Researcher: What surface does this minibinder cover on its target, the FAD assembly factor SdhE from Pasteurella multocida?

The target sequence is MTQYNKLRIEWDCRRGMLELDNVIMPFYRQHFDALSDTQKDTFIRLLACSDLQLFSWFFNRGMATDPQLQQMVDYIQKTLKLTD

The 73-residue starting binder is SEFYRRFSRRAAESIRDLAIAAELGLISLESFRDRIRYWRRSLEELERAGGREPAREMREAVEAAERLYRRLQ

Folding the sequences together gives this model.
């Protein structure tokens, strides 16, 4: 049974840097429920990454080695219109 | 409870990464100061709700970040 602990996930969306808080929490609140189960799992894996990794990928031209993580980063940026 | 201790540990990790980002110049000193203030308020709320023992890791991280801020000024 695929069940998601949304309280725990919401806590994991809270990040140290304001820049990340302005991306991750809004995406969770607005889009998480509509994601496929595979996308939800990938998003949760993304939340297990460090703030420095996430900052690099979202704001400092870094690339995730894992293609699924990079695809999720790209999807978040497109969905929130972070790249124009 | 376990909830408060888990939050404290997770918050401490983010606060330490915030400090590293400040040291590397990835965020401004003003942003670093403002986020330290945010986390101190969050720490005070956690201690009120769950006691000081569960919040120890978060408190240590906030204090370390405050010391770093004073050095970077």
């Amino acid at each position: 049974m695929t069940q998601y602990n949304k309280l725990r996930i919401e806590w994991d969306c809270r990040r140290g840097m304001l820049e990340l808080d302005n991306v991750i929490m809004p995406f969770y609140r607005q889009h998480f429920d509509a994601l496929s189960d595979t996308q939800k799992d990938t998003f949760i894996r993304l939340l297990a990454c460090s703030d420095l990794q996430l900052f690099s990928w979202f704001f400092n031209r870094g690339m995730a080695t894992d293609p699924q993580l990079q695809q999720m980063v790209d999807y978040i940026q497109k969905t929130l219109k972070l790249t124009d | 409870s376990e909830f408060y201790r888990r939050f404290s540990r997770r918050a401490a990790e983010s606060i330490r990464d915030l400090a590293i980002a400040a040291e590397l110049g990835l965020i401004s000193l003003e942003s670093f100061r403002d986020r330290i203030r945010y986390w101190r308020r969050s720490l005070e709320e956690l201690e009120r709700a769950g006691g000081r023992e569960p919040a120890r890791e978060m408190r240590e991280a906030v204090e370390a970040a405050e010391r770093l801020y004073r050095r970077l000024q």

Modeller: It covers a helix bearing R8, W11 and D12, the loop from R14 to M17, the nearby L18 and D21, and a helical patch of D51, L52 and F55. The binder's first helix makes most of the contacts, while its second reaches the target loop. All structures and binding outcomes here are computed predictions, with no assay behind them.

Researcher: What happens with R to Y at position 6, F to M at position 7 and S to A at position 31 of the binder?

Modeller: The calculation strongly favors this variant, which becomes the parent sequence for further changes. R6 forms a salt bridge with target D12 but lies near the like-charged R8, whereas neutral Y6 hydrogen-bonds to both, plausibly easing repulsion. M7 keeps the packing on target W11 and adds a hydrogen bond from its own backbone. A31 loses a marginal contact with target E19.

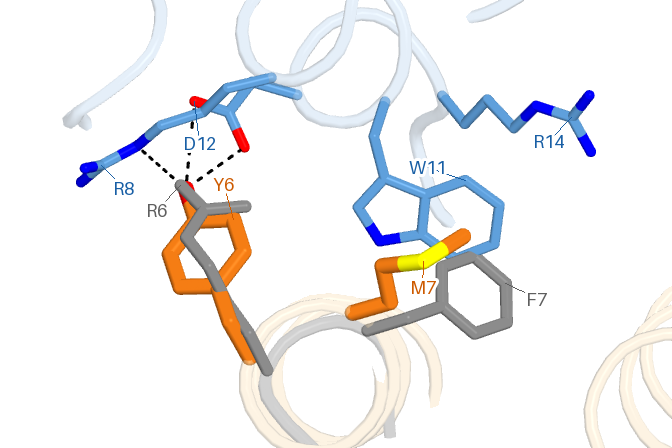
R to Y at position 6 and F to M at position 7, with old side chains gray, new ones orange, and target R8, W11, D12 and R14 blue. The close-ups each come from a single predicted structure, whose polar contacts are dashed; the text counts only contacts that most of the models share.

Researcher: And Y to R at position 6, M to F at position 7 and I to V at position 15?

Modeller: That is strongly disfavored. R6 trades the tyrosine's hydrogen bonds for a salt bridge to target D12, and F7 rests on target W11 and R14 without the backbone bond. Position 15 stays off the interface.

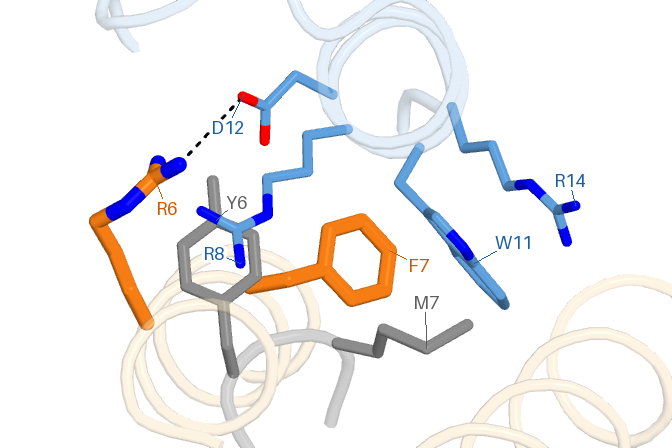
Y to R at position 6 and M to F at position 7, near target R8, W11, D12 and R14.

Researcher: What about M to P at position 7, E to R at position 44 and G to A at position 50?

Modeller: The calculation strongly disfavors it. P7 touches target W11 but loses the backbone bond, and proline may distort the helix. The other two positions make no lasting contact.

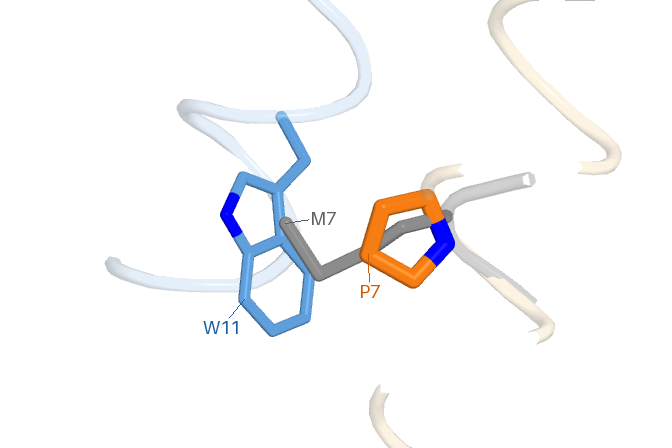
M to P at position 7, beside target W11.

Researcher: M to F at position 7, S to L at position 42 and G to A at position 50?

Modeller: Also strongly disfavored. The backbone bond to target W11 disappears, as does the bond from binder Y6 to target R8. Neither L42 nor A50 holds a contact.

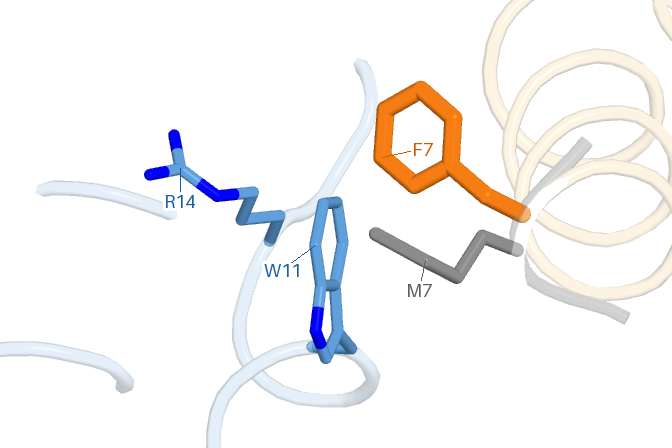
M to F at position 7, with target W11 and R14.

Researcher: How about Y to D at position 6, M to R at position 7 and A to F at position 21?

Modeller: This is heavily disfavored. D6 pairs with target R8, and F21 reaches beyond target M17 to D51, L52 and F55. Those gains may not repay the lost tyrosine contacts and the departure of binder F3 from target L7 and R8.

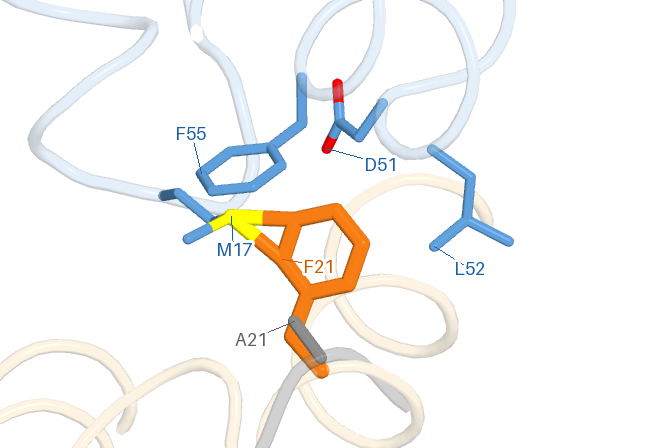
A to F at position 21, among target M17, D51, L52 and F55.

Researcher: Y to R at position 6, R to D at position 37 and S to D at position 42?

Modeller: The calculation is about indifferent, so the parent sequence stays. R6 again pairs with target D12 near R8, D42 gains a salt bridge to target R14, and D37 makes no contact. Either the new bridge compensates, or the tyrosine matters only modestly.

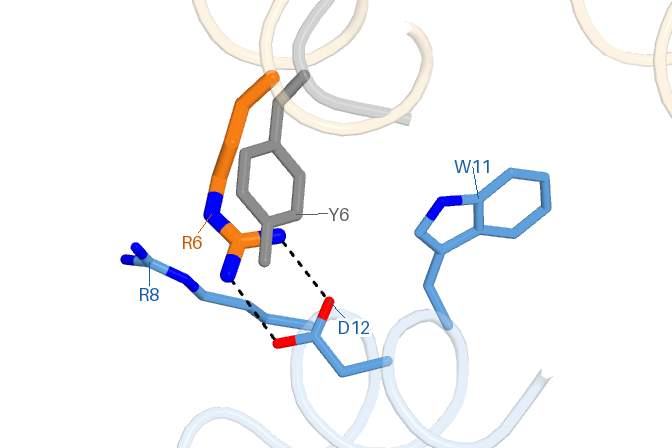
Y to R at position 6, with target R8, W11 and D12.

Researcher: What of M to Y at position 7, R to H at position 35 and Y to W at position 38?

Modeller: It is strongly disfavored, with no reliable placement of the binder. Histidine is probably too short to reproduce the bonds from R35 to target D21 and the backbone of R15 and G16, though the other changes may contribute.

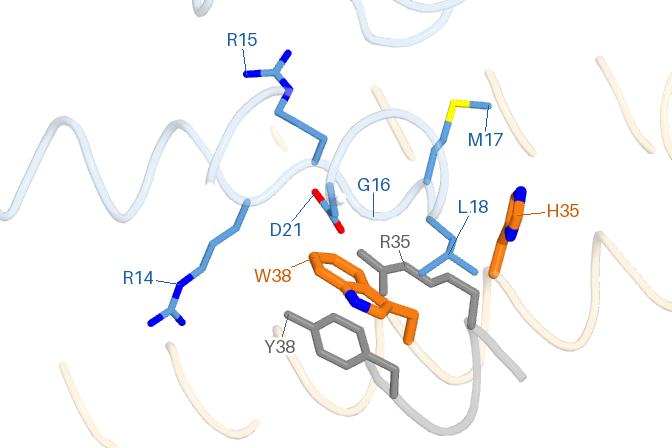
R to H at position 35 and Y to W at position 38, near target R14 through L18 and D21.

Researcher: M to F at position 7, A to D at position 21 and W to H at position 39?

Modeller: The variant is disfavored, and the binder sits differently. F7 lands on target M17, D51, L52 and F55, charged D21 loses alanine's contact with target M17, and H39 lacks tryptophan's hydrogen bond to target G16.

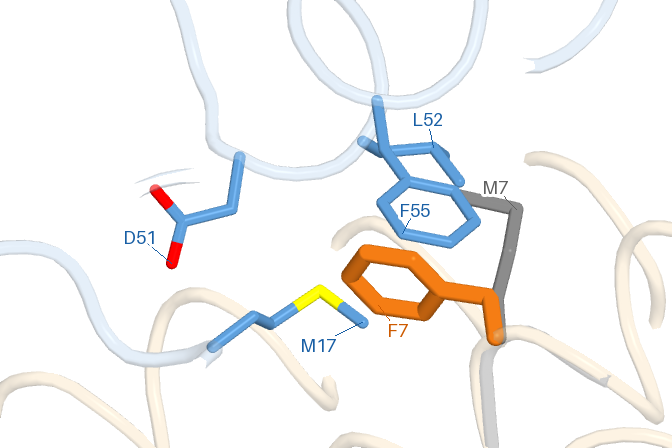
M to F at position 7, with the old binder overlaid on the new pose near target M17, D51, L52 and F55.

Researcher: How about E to R at position 13, S to N at position 14 and S to M at position 42?

Modeller: The calculation favors this, and it becomes the parent sequence. R13 bonds to the backbone of target A48, where glutamate has no steady contact. N14 exchanges a bond to target D51 for one to the backbone of target R14, and lies against R15. M42 packs against target W11 and R14, while serine only grazes W11. Any of these could account for the gain.

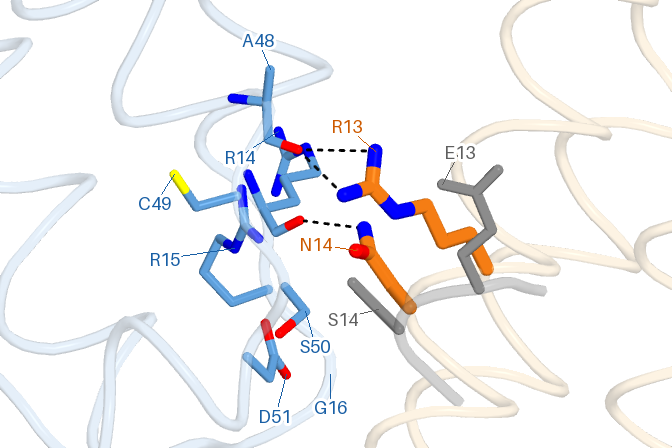
S to N at position 14 and E to R at position 13, near target R14, R15, A48 and D51.

Researcher: L to I at position 46 and R to E at position 48?

Modeller: Neither favored nor disfavored, and not kept. I46 gains contact with target W11, binder L24 leaves target L52, and position 48 remains off the interface.

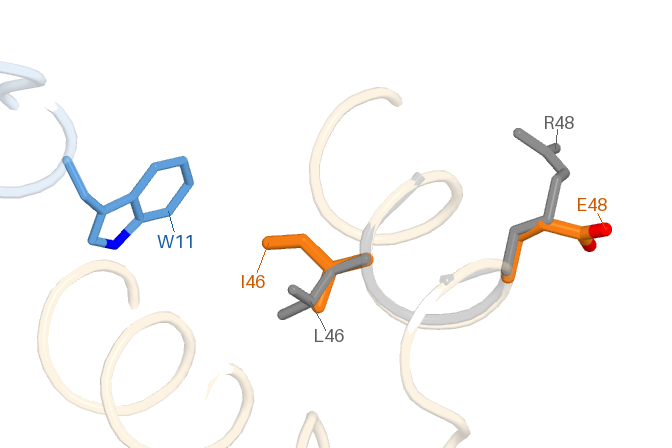
L to I at position 46 and R to E at position 48, with target W11.

Researcher: And M to R at position 7, R to F at position 13 and D to R at position 17?

Modeller: These are strongly disfavored, leaving the pose uncertain. Phenylalanine cannot make arginine's side-chain bond to target A48, and extra positive charge may suit this arginine-rich surface poorly.

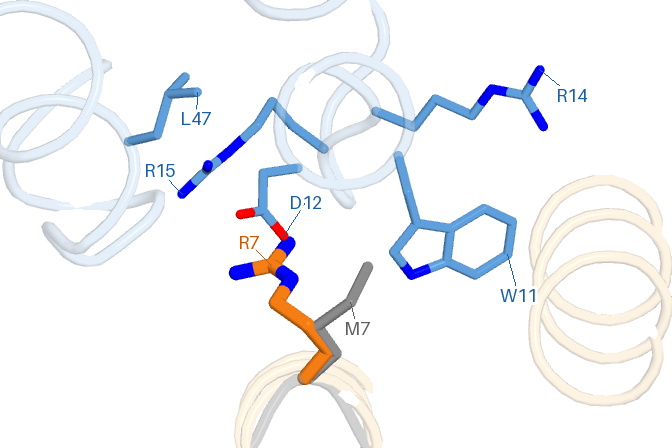
M to R at position 7, with the old binder overlaid on the new pose near target W11, D12, R14 and R15.

Researcher: A to I at position 11, N to D at position 14 and L to V at position 26?

Modeller: Again strongly disfavored, without a dependable pose. Binder D14 might be repelled by target D51, I11 might crowd target W11, and V26 might fall short of target F55.

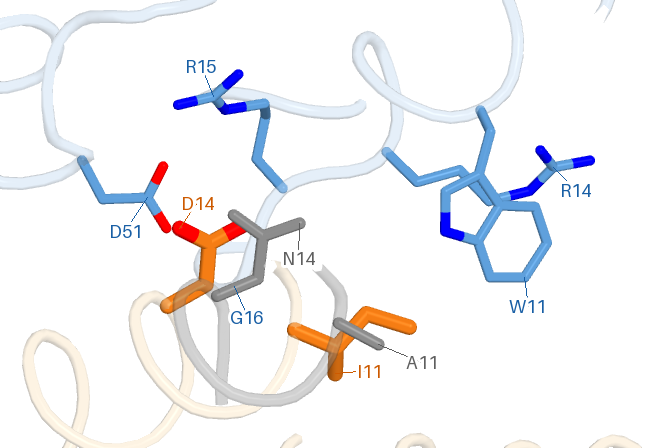
N to D at position 14 and A to I at position 11, near target W11, R14, R15 and D51.

Researcher: What about Y to D at position 6, N to Y at position 14 and R to M at position 35?

Modeller: The calculation strongly disfavors them and cannot place the binder confidently. Three hydrogen-bonding side chains go at once, including the salt-bridge partner of target D21, so none can be singled out.

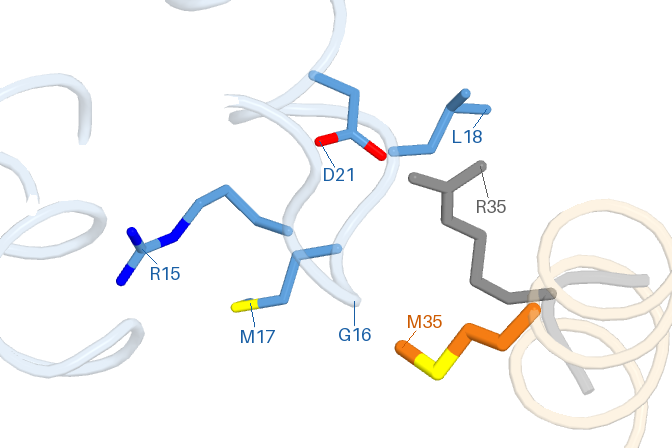
R to M at position 35, near target R15, G16, L18 and D21.

Researcher: R to E at position 48 and V to L at position 62?

Modeller: This variant is favored and becomes the parent sequence. Neither position touches the target steadily, before or after, so the contacts do not explain it.

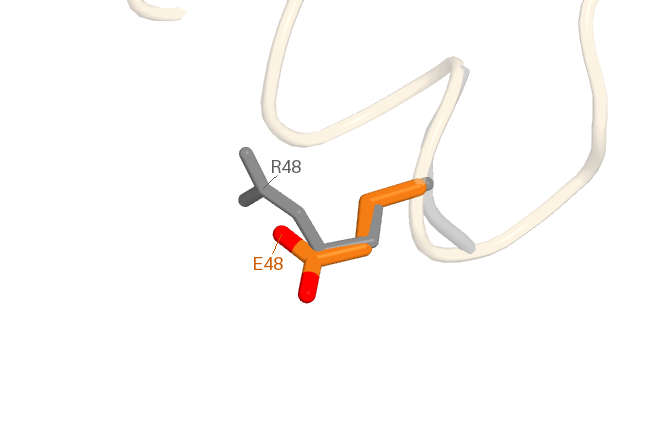
R to E at position 48, with no target residue near enough to draw.

Researcher: R to M at position 13, I to R at position 20 and I to L at position 27?

Modeller: The calculation has no clear preference, and the parent sequence stands. M13 gives up the bond to target A48, R20 still lies against target L52, and L27 loses only glancing contacts. That bond therefore seems dispensable here.

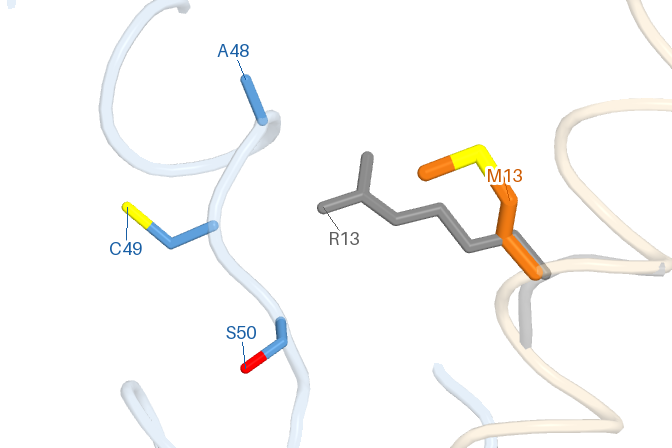
R to M at position 13, beside target A48, C49 and S50.

Researcher: How do M to F at position 7, N to R at position 14 and D to E at position 17 fare?

Modeller: They are strongly disfavored, and no trustworthy pose emerges. Besides the loss of methionine, a long positive side chain replaces the asparagine next to target R15, which may cause repulsion.

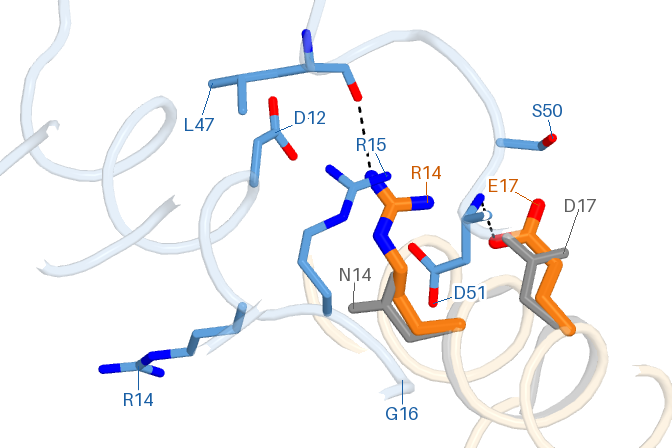
N to R at position 14 and D to E at position 17, near target R14, R15, S50 and D51.

Researcher: M to F at position 7 with N to S at position 14?

Modeller: The pair is strongly disfavored. S14 keeps asparagine's contacts and F7 keeps the backbone bond to target W11, so that bond alone cannot explain the apparent preference for methionine. Binder F3 and Y6 both lose interactions with target R8, suggesting that the ring unsettles its neighbors.

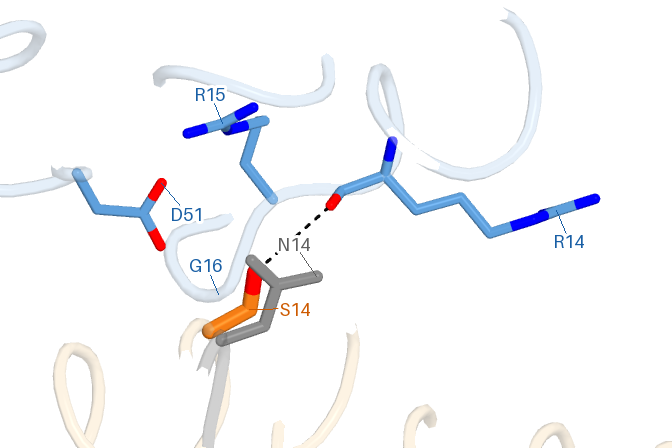
N to S at position 14, with target R14, R15, G16 and D51.

Researcher: D to E at position 17 and A to V at position 65?

Modeller: It comes out about even and is not kept. E17 preserves the bond to the backbone of target D51 and also reaches S50, while binder I20 and L26 lose their packing on target L52 and F55. Position 65 is outside the interface.

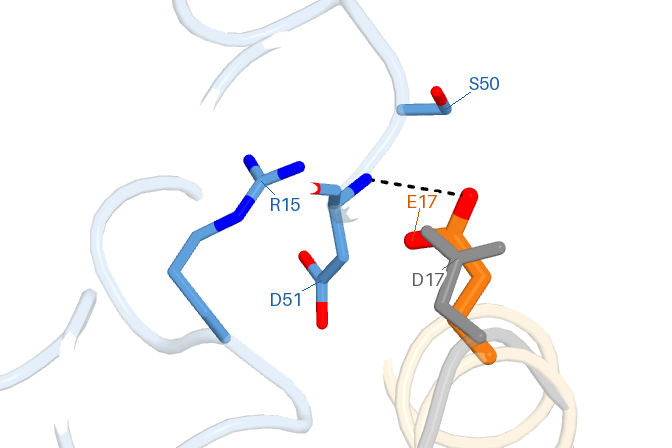
D to E at position 17, beside target R15, S50 and D51.

Researcher: And R to W at position 10, R to I at position 35 and W to Y at position 39?

Modeller: The calculation strongly disfavors this variant, whose placement is unreliable. The two arginines supply salt bridges to target D12 and D21, plus bonds to the target backbone, and losing them is a likely cause.

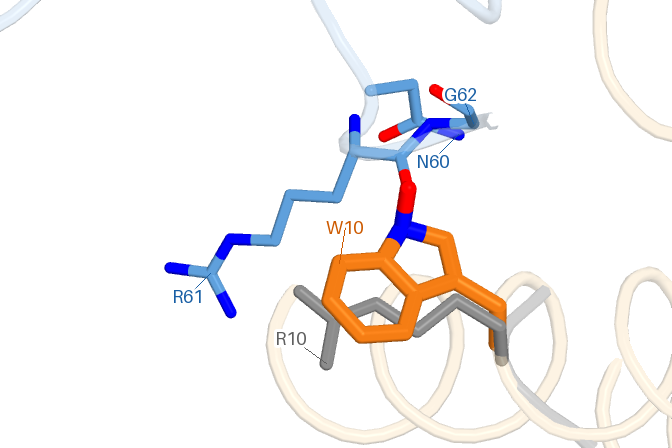
R to W at position 10, with the old binder overlaid on the new pose near target N60, R61 and G62.

Researcher: Which design is best overall?

Modeller: The one carrying Y6, M7, R13, N14, A31, M42, E48 and L62. It is strongly favored over the start, with a confidently predicted interface.

Its sequence is SEFYRYMSRRAARNIRDLAIAAELGLISLEAFRDRIRYWRRMLEELEEAGGREPAREMREALEAAERLYRRLQ

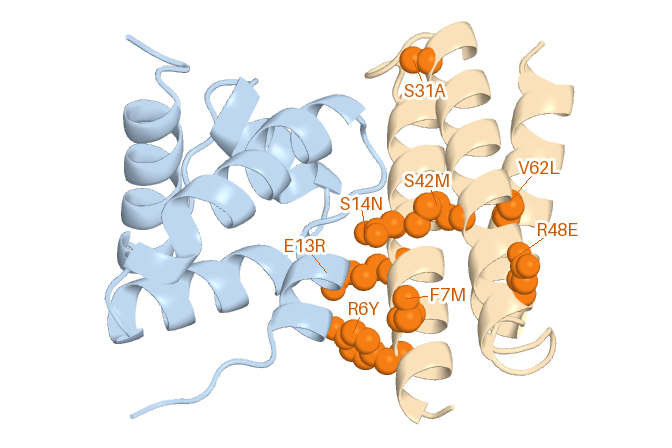
The whole final complex, with the target pale blue, the binder pale orange and side chains that differ from the start as orange spheres.

Researcher: So what does this target want from a binder?

Modeller: The predictions favor flexible methionine at position 7 against target W11, and arginines at positions 10 and 35 that pair with target D12 and D21 while bonding to its backbone. Every variant that replaces one of these is disfavored, although always alongside other changes.

Around them, the favored design has a hydrogen-bonding tyrosine at position 6, a small neutral polar residue at 14 and methionine at 42, with nonpolar residues at 20, 21, 24 and 26 covering target M17, L52 and F55. Positions 13 and 20 appear tolerant, and 17 accepts either acid. With the same caution about combined changes, the predictions argue against aromatics, proline or arginine at 7, aspartate at 6, bulky or charged residues at 14 and 21, and giving up the arginine at 10 or 35.